# Nanobody design against an ASCH domain-containing protein

Target sequence: MLLNRPTLDGIAAGRITLVFRRWRRPSVRAGGTLLTSIGLLAIEDVEPVAEIGEDEAKAAGYGSQERLLAELAERQGQLYRVRLRLSGPDPRIALGATAELEKLDLAVLSRRLKRLDSTKPWTIETLSMIAANPGRRARDLAARLGRERLSFKQHVRKLKKLGLAESLATGYRLSPRGDALLRLMTSSQ

Starting nanobody, numbered sequentially along the chain: QVQLVESGGGSVQAGGSLRLSCVASGDTFSIRAVGWFRQAPGKEREGVAALYVILGIAYYADSVKGRFTVSLDNAKNTVYLQMNSLKPEDTALYYCAAGRNVRGGIFSEKGYDYWGQGTQVTVSA

Predicted complex (target, then binder):
């Protein structure tokens, strides 16, 4: 499901809570999520409907039911109502994080992280350690994680190849994309 | 608040299978990781299987790899643990857990804010 910028802005501001689509099969599920340029959207409900009310058209960001129906008239399939909201951190922070992540296919990133973590889960823990301790020596970070120094360095090298971490004169920091990934993975509390 | 309720525990002979369920309610959209932990009598609680919700990446303890599968049904707000080829050493109290900020590692208990009451799994020889 693709969302244009005006719709995303409306969702971030809380003005838009509904999206209408014609589909043969829904591309999203209730309880699922959708990663967008403004951050992670929670899909609260996906329901087949026969009609659209004026209040619902407003909640979808249209000035009238007529305008929404006109845009849907060029599509085929069952009419669905999708209820959604912005999930996660402050929309301005989420927007910055998502803009950096748009440079990397998230499906590819997920697959690459899965492969790296196939033996043991280490990628998110390592990114978190670097984020909390920018510029700290690899030896110190490895000790905190209970890892050998060379193994830790090899782990960070792999994260650098994914564009998630960067070397400093001493120690490491997250790249903008690495920081954006962690911000998406934490609640705004 | 999030509330977690486990079910599906019981007794089974070695080689058997069980499926645990964990139904989540409340502010479930704040959850970033879900997982299963277990505690055998006289032992420390340990991580068994877990996943990061956003990326959908599942992780397993070495002792259960290839036998256990964790999954999430977002529509039902339910986390499952399918346990196959069960062994007597799998006997434990199994807990469902959910966390908002699991930065210290997916099996670090400190990152999990919400815990179920546990469901007993007993595997006889």
């Amino acid at each position: 499901m693709l969302l244009n910028r005006p719709t995303l802005d409306g969702i971030a501001a809380g003005r838009i809570t509904l999206v209408f689509r014609r589909w043969r099969r829904p591309s999203v599920r209730a309880g699922g999520t959708l990663l967008t340029s403004i951050g992670l959207l929670a899909i609260e409900d996906v329901e087949p409907v026969a009609e659209i009310g004026e209040d619902e058209a407003k909640a979808a960001g249209y000035g009238s039911q007529e305008r929404l129906l006109a845009e849907l008239a060029e599509r085929q399939g069952q009419l669905y109502r999708v209820r959604l909201r912005l999930s996660g951190p402050d929309p301005r922070i989420a927007l910055g994080a998502t803009a950096e992540l748009e440079k990397l296919d998230l499906a590819v990133l997920s697959r690459r992280l899965k492969r790296l973590d196939s033996t043991k889960p280490w990628t998110i823990e390592t990114l978190s350690m670097i984020a909390a301790n920018p510029g700290r020596r690899a030896r110190d970070l490895a000790a905190r994680l209970g890892r050998e120094r060379l193994s830790f360095k090899q782990h960070v090298r792999k994260l650098k190849k994914l564009g998630l971490a960067e070397s400093l004169a001493t120690g490491y920091r997250l790249s903008p994309r690495g920081d954006a990934l962690l911000r998406l993975m934490t609640s705004s509390q | 608040q999030v509330q977690l309720v486990e079910s599906g525990g019981g007794s089974v002979q070695a080689g058997g299978s069980l499926r645990l369920s964990c139904v989540a309610s409340g502010d479930t959209f704040s959850i970033r990781a879900v997982g299963w932990f277990r505690q055998a009598p006289g032992k420390e609680r340990e991580g068994v299987a877990a996943l990061y919700v956003i990326l959908g990446i599942a992780y397993y303890a070495d002792s259960v790899k290839g036998r256990f599968t964790v999954s999430l049904d977002n529509a039902k707000n339910t986390v499952y643990l399918q346990m196959n080829s069960l062994k007597p050493e799998d006997t434990a109290l199994y807990y469902c857990a959910a966390g908002r900020n699991v930065r210290g590692g997916i099996f670090s208990e400190k990152g999990y804010d919400y815990w179920g009451q546990g469901t007993q799994v007993t595997v006889s020889a």

All structures and outcomes here are computed predictions, and none has been measured in the laboratory.

## CDR1 and CDR2 at the target surface

What does Asp27→Glu + Ile57→Arg do to the starting nanobody? The modelled interaction gets weaker, so the starting design remains the parent sequence. Binder Asp27 only grazes target Gln189, while binder Ile57 rests against target Lys114. The candidate has no reliable pose, but arginine beside that lysine could bring charge repulsion.

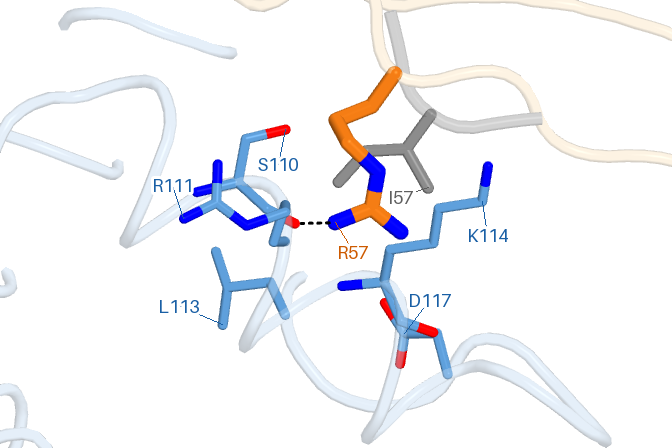
Ile57→Arg near target Leu113 and Lys114, with the old side chain gray, the new one orange and target residues blue. Dashes in these pictures mark polar contacts in a single prediction; only those that persist from model to model count as bonds in the text.

How does Phe29→Ser + Lys110→Gly fare? It is predicted to bind better and becomes the parent sequence. Binder Phe29 lies against target Arg85, whereas serine just brushes target Gly88 and Pro89. Binder position 110 makes no lasting contact either way. The pose shifts: binder Arg32 gains hydrogen bonds to the backbone of target Leu184 and Ser187, while binder Ile106 and Phe107 leave target Pro121. These new bonds may explain the gain, though neither change can be credited alone.

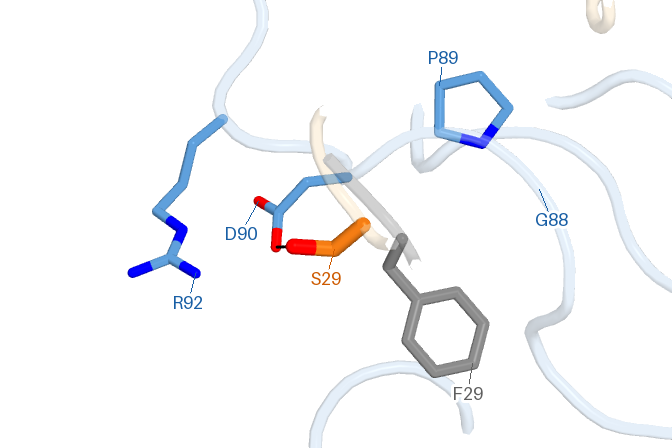
Phe29→Ser near target Gly88 and Pro89, with the old binder laid onto the new pose.

What follows from Tyr52→Phe + Val53→Met + Leu55→Ala? A large predicted loss results. In the parent sequence, Tyr52 lies against target Ile124, Met185 and Thr186, Leu55 meets target Ser110 and Met185, and Val53 has no steady partner. No dependable pose emerges, perhaps because alanine removes much of the nonpolar cover over target Met185.

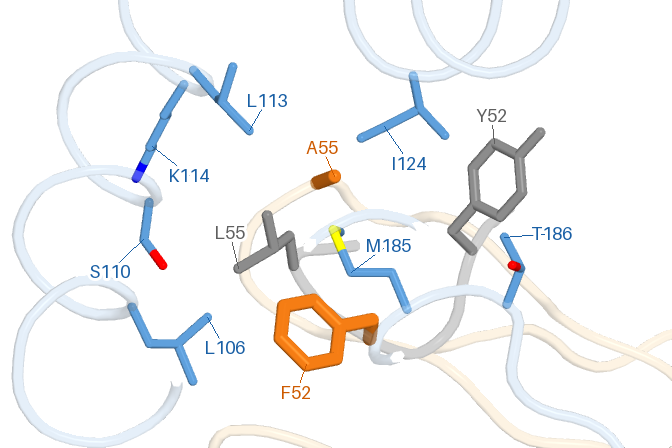
Leu55→Ala + Tyr52→Phe beside target Ser110, Ile124 and Met185.

How does the model treat Ser29→Asp + Arg32→Ile + Leu55→Pro? It predicts far worse binding and cannot place the candidate with confidence. Binder Ser29 contributes little contact, but binder Arg32 lies along target residues 185–188 and makes two backbone hydrogen bonds that isoleucine's side chain cannot supply. Proline may also distort CDR2 where it meets target Ser110 and Met185.

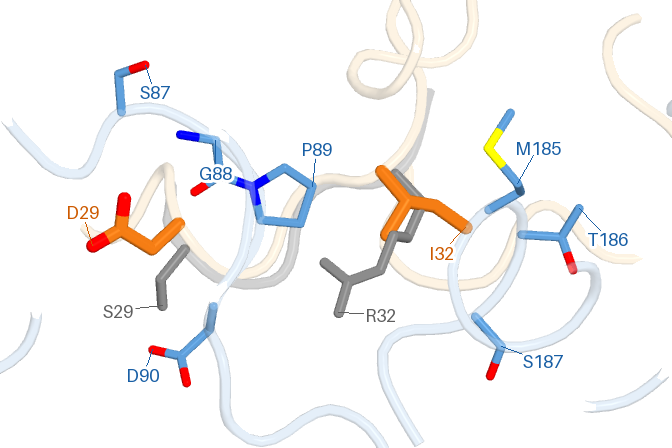
Arg32→Ile + Ser29→Asp near target Pro89, Met185 and Ser187, laid onto the earlier pose.

What is the effect of Tyr52→Phe + Tyr59→Trp + Arg100→Trp? Together they are expected to hurt badly, leaving the pose uncertain. Binder Tyr52 loses its hydroxyl, as does binder Tyr59, which contacts target Pro121 and hydrogen-bonds to the backbone of target Glu125. Binder Arg100 pairs with target Ser188 through backbone atoms, which tryptophan retains, so any harm there may come from bulk or lost charge.

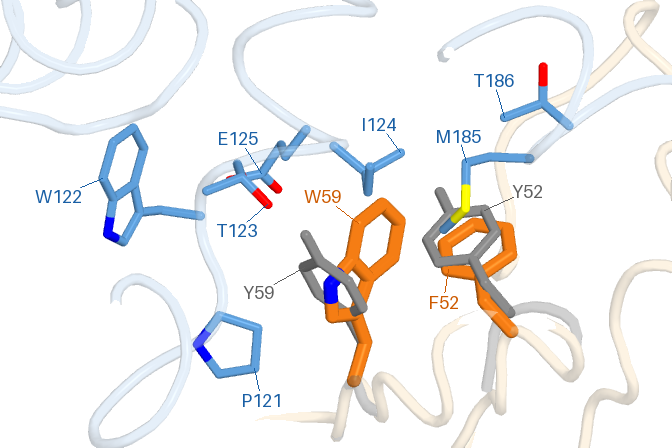
Tyr59→Trp + Tyr52→Phe near target Pro121, Glu125 and Met185, laid onto the earlier pose.

## Binder positions 54 and 59 and the surrounding loops

Where does Ile54→Val + Val102→Thr lead? This candidate is predicted to bind worse. Binder Val54 still meets target Leu184 and Met185. Binder Thr102 keeps the backbone hydrogen bond with target Thr186 but loses valine's packing against it, the likelier source of the loss.

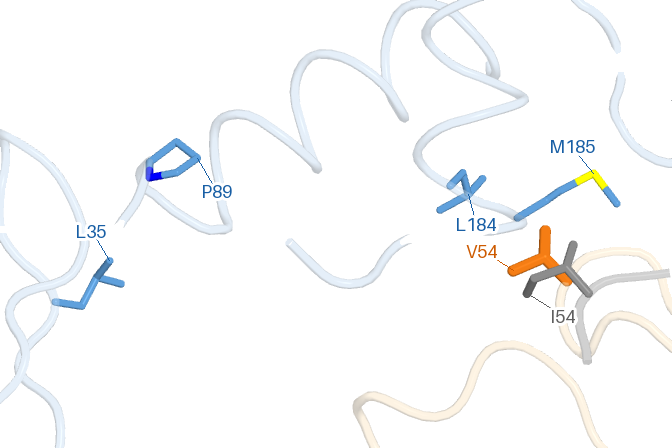
Ile54→Val beside target Leu184 and Met185.

What happens with Ala58→Tyr + Tyr59→Trp? The modelled interaction gets much weaker. Binder Ala58 scarcely reaches target Pro121, and binder Tyr59 already lies against that proline and target Glu125. Two enlarged neighbours may crowd this spot, although no trustworthy pose is available to show it.

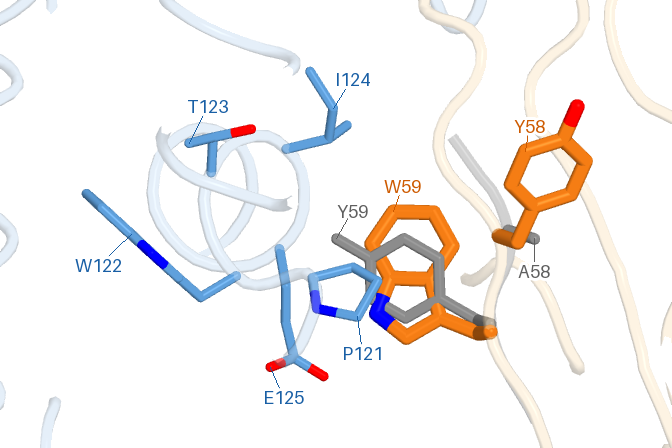
Tyr59→Trp + Ala58→Tyr near target Pro121 and Glu125, laid onto the earlier pose.

How does Ser29→Leu + Ser30→Ala compare with the parent sequence? It is predicted to diminish binding. Binder Leu29 finds no steady partner, and binder Ala30, like serine, only skims target Ser188. As the pose moves, binder Arg103 gains contact with target Thr186 and binder Ile106 with target Pro121, but binder Ile54 loses target Met185 and binder Val102 stops packing against target Thr186. The contacts do not clearly explain the net loss.

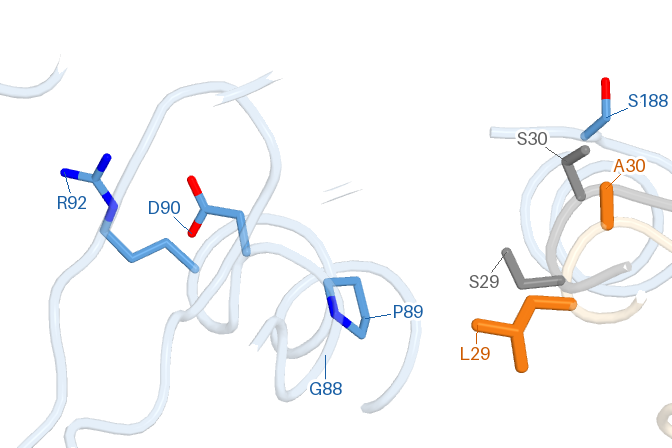
Ser29→Leu + Ser30→Ala near target Gly88, Pro89 and Ser188.

What comes of Ile54→Tyr + Tyr59→Val? The predicted loss is large, with no credible pose. A tyrosine ring may not fit where binder Ile54 meets target Leu184 and Met185, and valine cannot reproduce binder Tyr59's side-chain hydrogen bond to target Glu125.

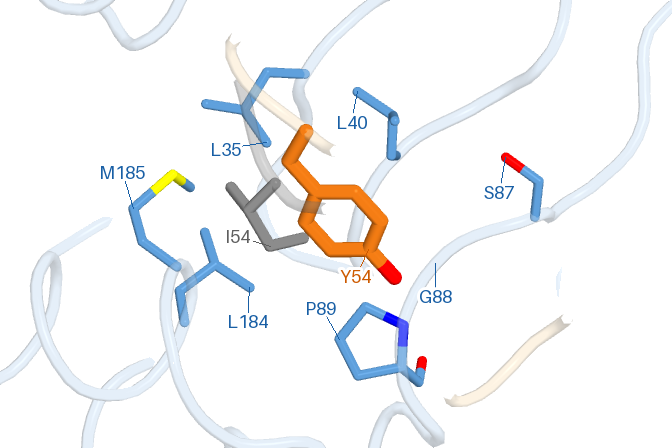
Ile54→Tyr among target Leu40, Leu184 and Met185.

## CDR3 and the region around target Met185

What does Ile54→Val + Arg103→Leu + Glu109→Pro do? The modelled interaction gets stronger, and all three changes enter the parent sequence. Binder Arg103 contacts target Leu182 but sits near the like-charged target Arg183. Leucine removes that charge and settles against target Ser128 and Thr186. Binder Val54 retains only target Leu184, and binder position 109 has no steady contact before or after.

The pose shifts too. Binder Arg100 trades its backbone bond with target Ser188 for bonds to target Ser187 and Gln189, binder Asn101 meets target Thr186, and binder Arg32 loses its bond to target Ser187. Relief of repulsion is a plausible explanation, though no candidate isolates it.

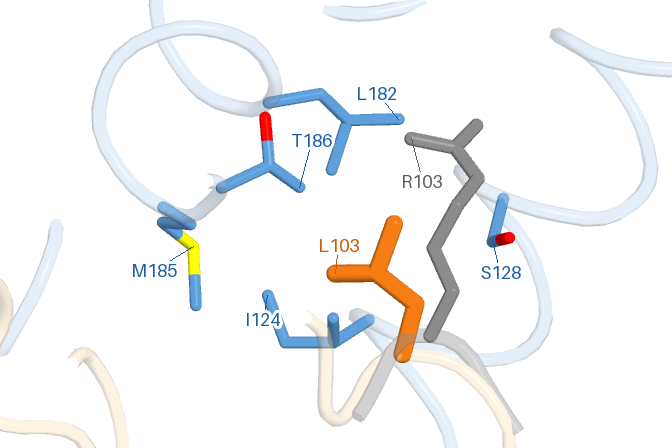
Arg103→Leu near target Ser128, Leu182 and Thr186, with the old binder laid onto the new pose.

What is expected of Tyr52→Trp + Leu103→Trp? The pair is predicted to diminish binding sharply, and its placement is unresolved. Binder Tyr52 lies against target Ile124 and Met185, and binder Leu103 against target Ser128 and Thr186. Two double rings may be more than these adjacent sites can hold.

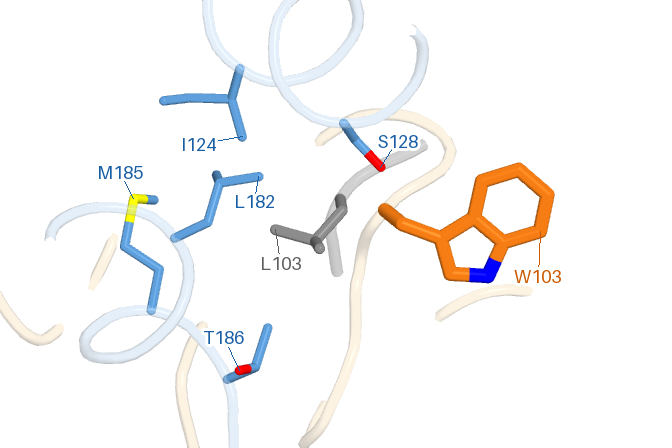
Leu103→Trp near target Ser128 and Thr186, laid onto the earlier pose.

How does Ser30→Asp + Leu55→Asn turn out? It is expected to hurt greatly. Binder Ser30 hardly reaches target Ser187, whereas binder Leu55 covers target Met185 and bonds through its backbone to target Ser110. The model finds no firm pose, possibly because polar asparagine suits this largely nonpolar patch poorly.

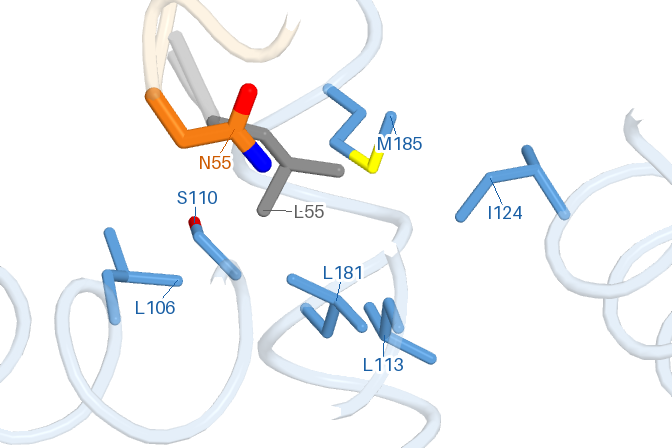
Leu55→Asn near target Ser110, Leu113 and Met185, laid onto the earlier pose.

What about Tyr52→His + Gly105→Asp? Predicted binding is far worse, and the pose is again uncertain. Histidine offers target Ile124 and Met185 a smaller, more polar ring. Binder Gly105 just reaches target Glu125, so aspartate there could set two negative charges side by side.

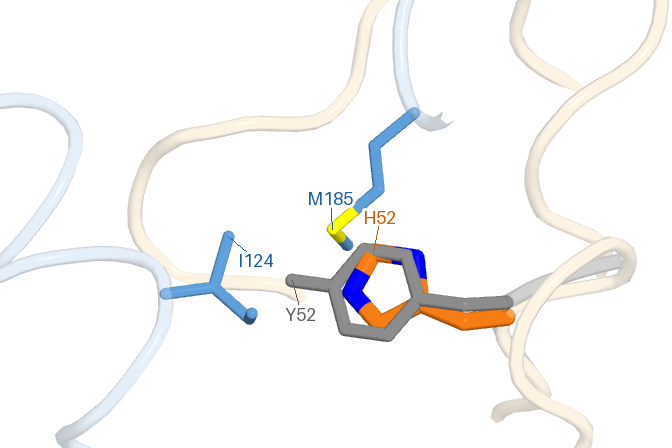
Tyr52→His beside target Ile124 and Met185.

How does Tyr52→Trp + Leu55→Ile fare? It brings a large predicted loss. Binder Trp52 still meets target Ile124 and Met185, and binder Ile55 keeps target Met185, but the backbone bond to target Ser110 disappears. In the shifted pose, binder Asn101 loses its bond to target Ser187 and binder Ile106 its contact with target Pro121. The larger ring may be displacing the binder.

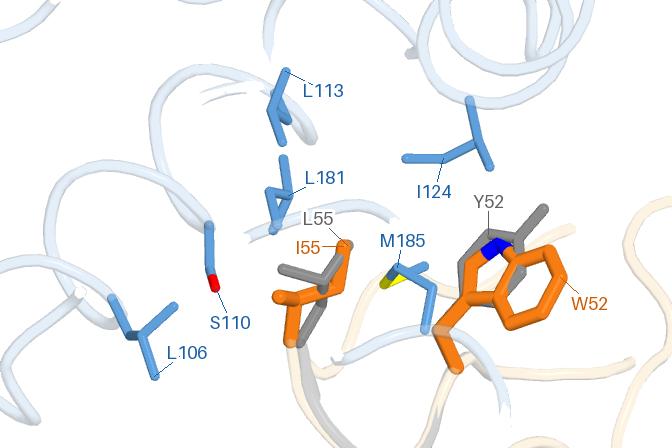
Leu55→Ile + Tyr52→Trp near target Ser110, Ile124 and Met185.

What results from Ile57→Lys + Leu103→Ile? The modelled interaction weakens greatly, without a convincing pose. Binder Ile57 lies against target Ser110, Leu113 and Lys114, where lysine, like the earlier arginine, may meet repulsion. Isoleucine's branching could also alter how binder position 103 fits target Ser128 and Thr186.

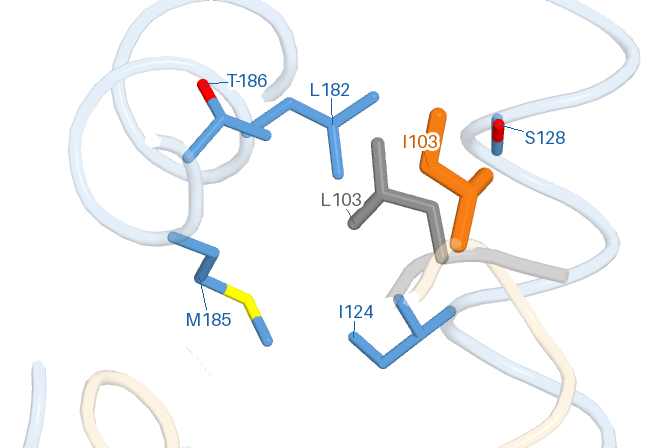
Leu103→Ile near target Ser128 and Thr186, laid onto the earlier pose.

What does Arg32→His + Gly104→Asn do? It is predicted to bind much worse. Binder His32 bonds to the backbone of target Met185 instead of Leu184 and no longer reaches target Ser187. Binder Asn104 adds a hydrogen bond to target Ser128, where glycine only grazed target Glu125. However, binder Arg100 and Asn101 lose their bonds to the target's tail at Ser187 and Gln189, which probably outweighs that addition.

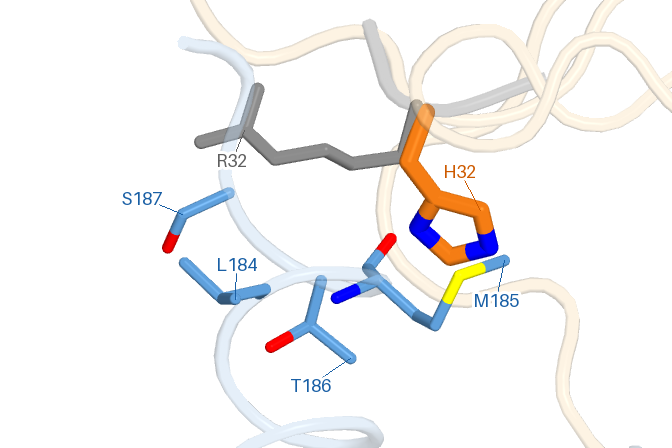
Arg32→His beside target Leu184, Met185, Thr186 and Ser187.

## Contacts with the target's helices and Pro121 loop

What is the outcome of Tyr52→Leu + Ile106→Phe? The predicted loss is large. Binder Leu52 keeps target Met185 but loses target Ile124, which binder Phe106 picks up alongside target Pro121. Binder Val102 gains target Met185, yet binder Ile57 loses target Leu113, and binder Arg100 and Asn101 each lose a bond to the tail. Covering target Ile124 from another loop apparently does not compensate.

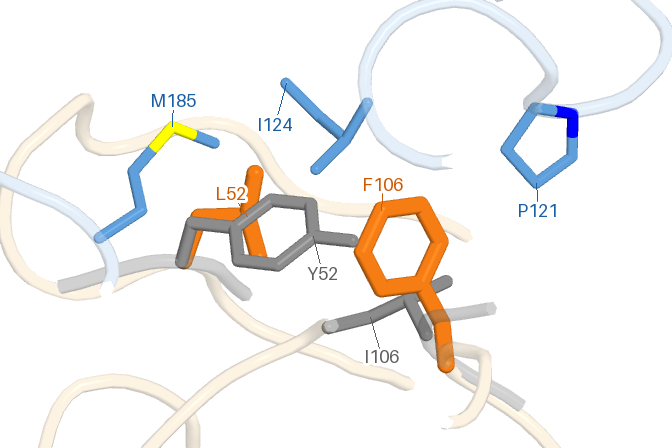
Tyr52→Leu + Ile106→Phe near target Pro121, Ile124 and Met185.

What happens with Leu55→Ile + Tyr59→Arg? The pair is predicted to boost binding and is carried forward. Binder Ile55 leaves target Met185 for target Leu106, Leu109 and Ser110, keeping the backbone bond to that serine. Binder Tyr59, which in the parent sequence hydrogen-bonds to target Asp117, gives way to an arginine that forms salt bridges with both target Asp117 and Glu125 and still contacts target Pro121.

Binder Gly56 gains a backbone bond to target Lys114, while binder Asn101 loses its bond to target Ser187 and binder Ile106 leaves target Pro121. Charge pairing and added helix contact may both contribute. Ile55's presence here suggests that Trp52 drove their earlier joint loss.

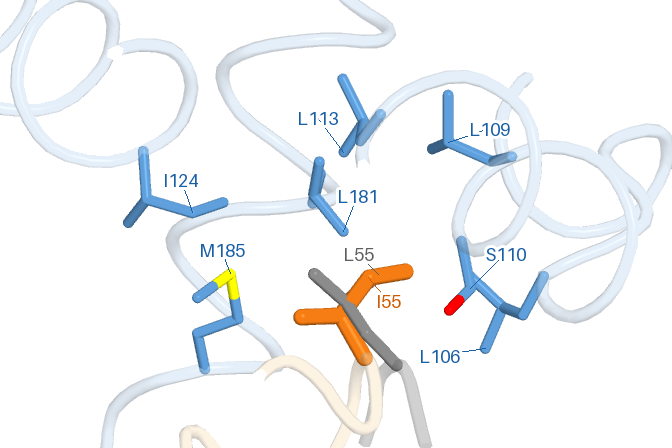
Leu55→Ile among target Leu106, Leu109, Ser110 and Met185.

## What the target asks of a binder

The best design carries Phe29→Ser + Ile54→Val + Leu55→Ile + Tyr59→Arg + Arg103→Leu + Glu109→Pro + Lys110→Gly. It has a confidently modelled interface and is predicted to bind far better than the starting nanobody.

Final sequence: QVQLVESGGGSVQAGGSLRLSCVASGDTSSIRAVGWFRQAPGKEREGVAALYVVIGIARYADSVKGRFTVSLDNAKNTVYLQMNSLKPEDTALYYCAAGRNVLGGIFSPGGYDYWGQGTQVTVSA

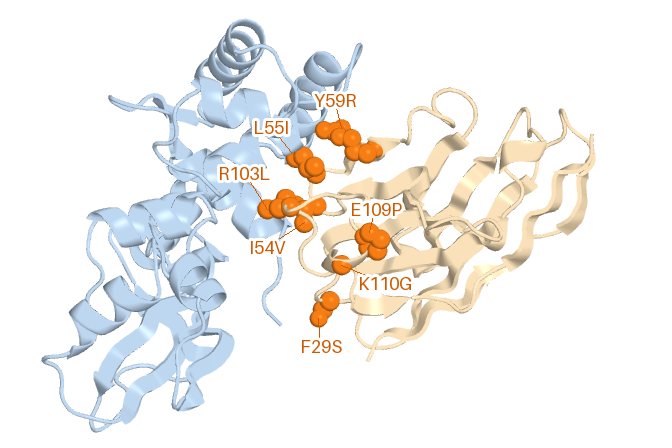
The final complex, with the target pale blue, the binder pale orange and side chains that differ from the start as orange spheres.

The predictions favor a nonpolar CDR2 core. Binder Tyr52 covers target Ile124 and Met185, and every candidate replacing it shows a large predicted loss, though always alongside other changes. Medium aliphatic side chains suit binder positions 54, 55 and 57, facing target Leu184 and Met185 and the helix from target Leu106 to Lys114.

Around that core, they favor arginine at binder position 59, between target Asp117 and Glu125, and leucine at binder position 103, against target Leu182 and Thr186. Binder Arg32 and Arg100 hold the target's C-terminal stretch through hydrogen bonds to its backbone, joined by binder Ser30.

Since changes come in groups, the cautions are inferences. The predictions favor avoiding positive charge near target Lys114 and Arg183, negative charge near target Glu125, tiny or polar residues or proline at binder position 55, and larger rings at binder positions 52, 54, 59 and 103.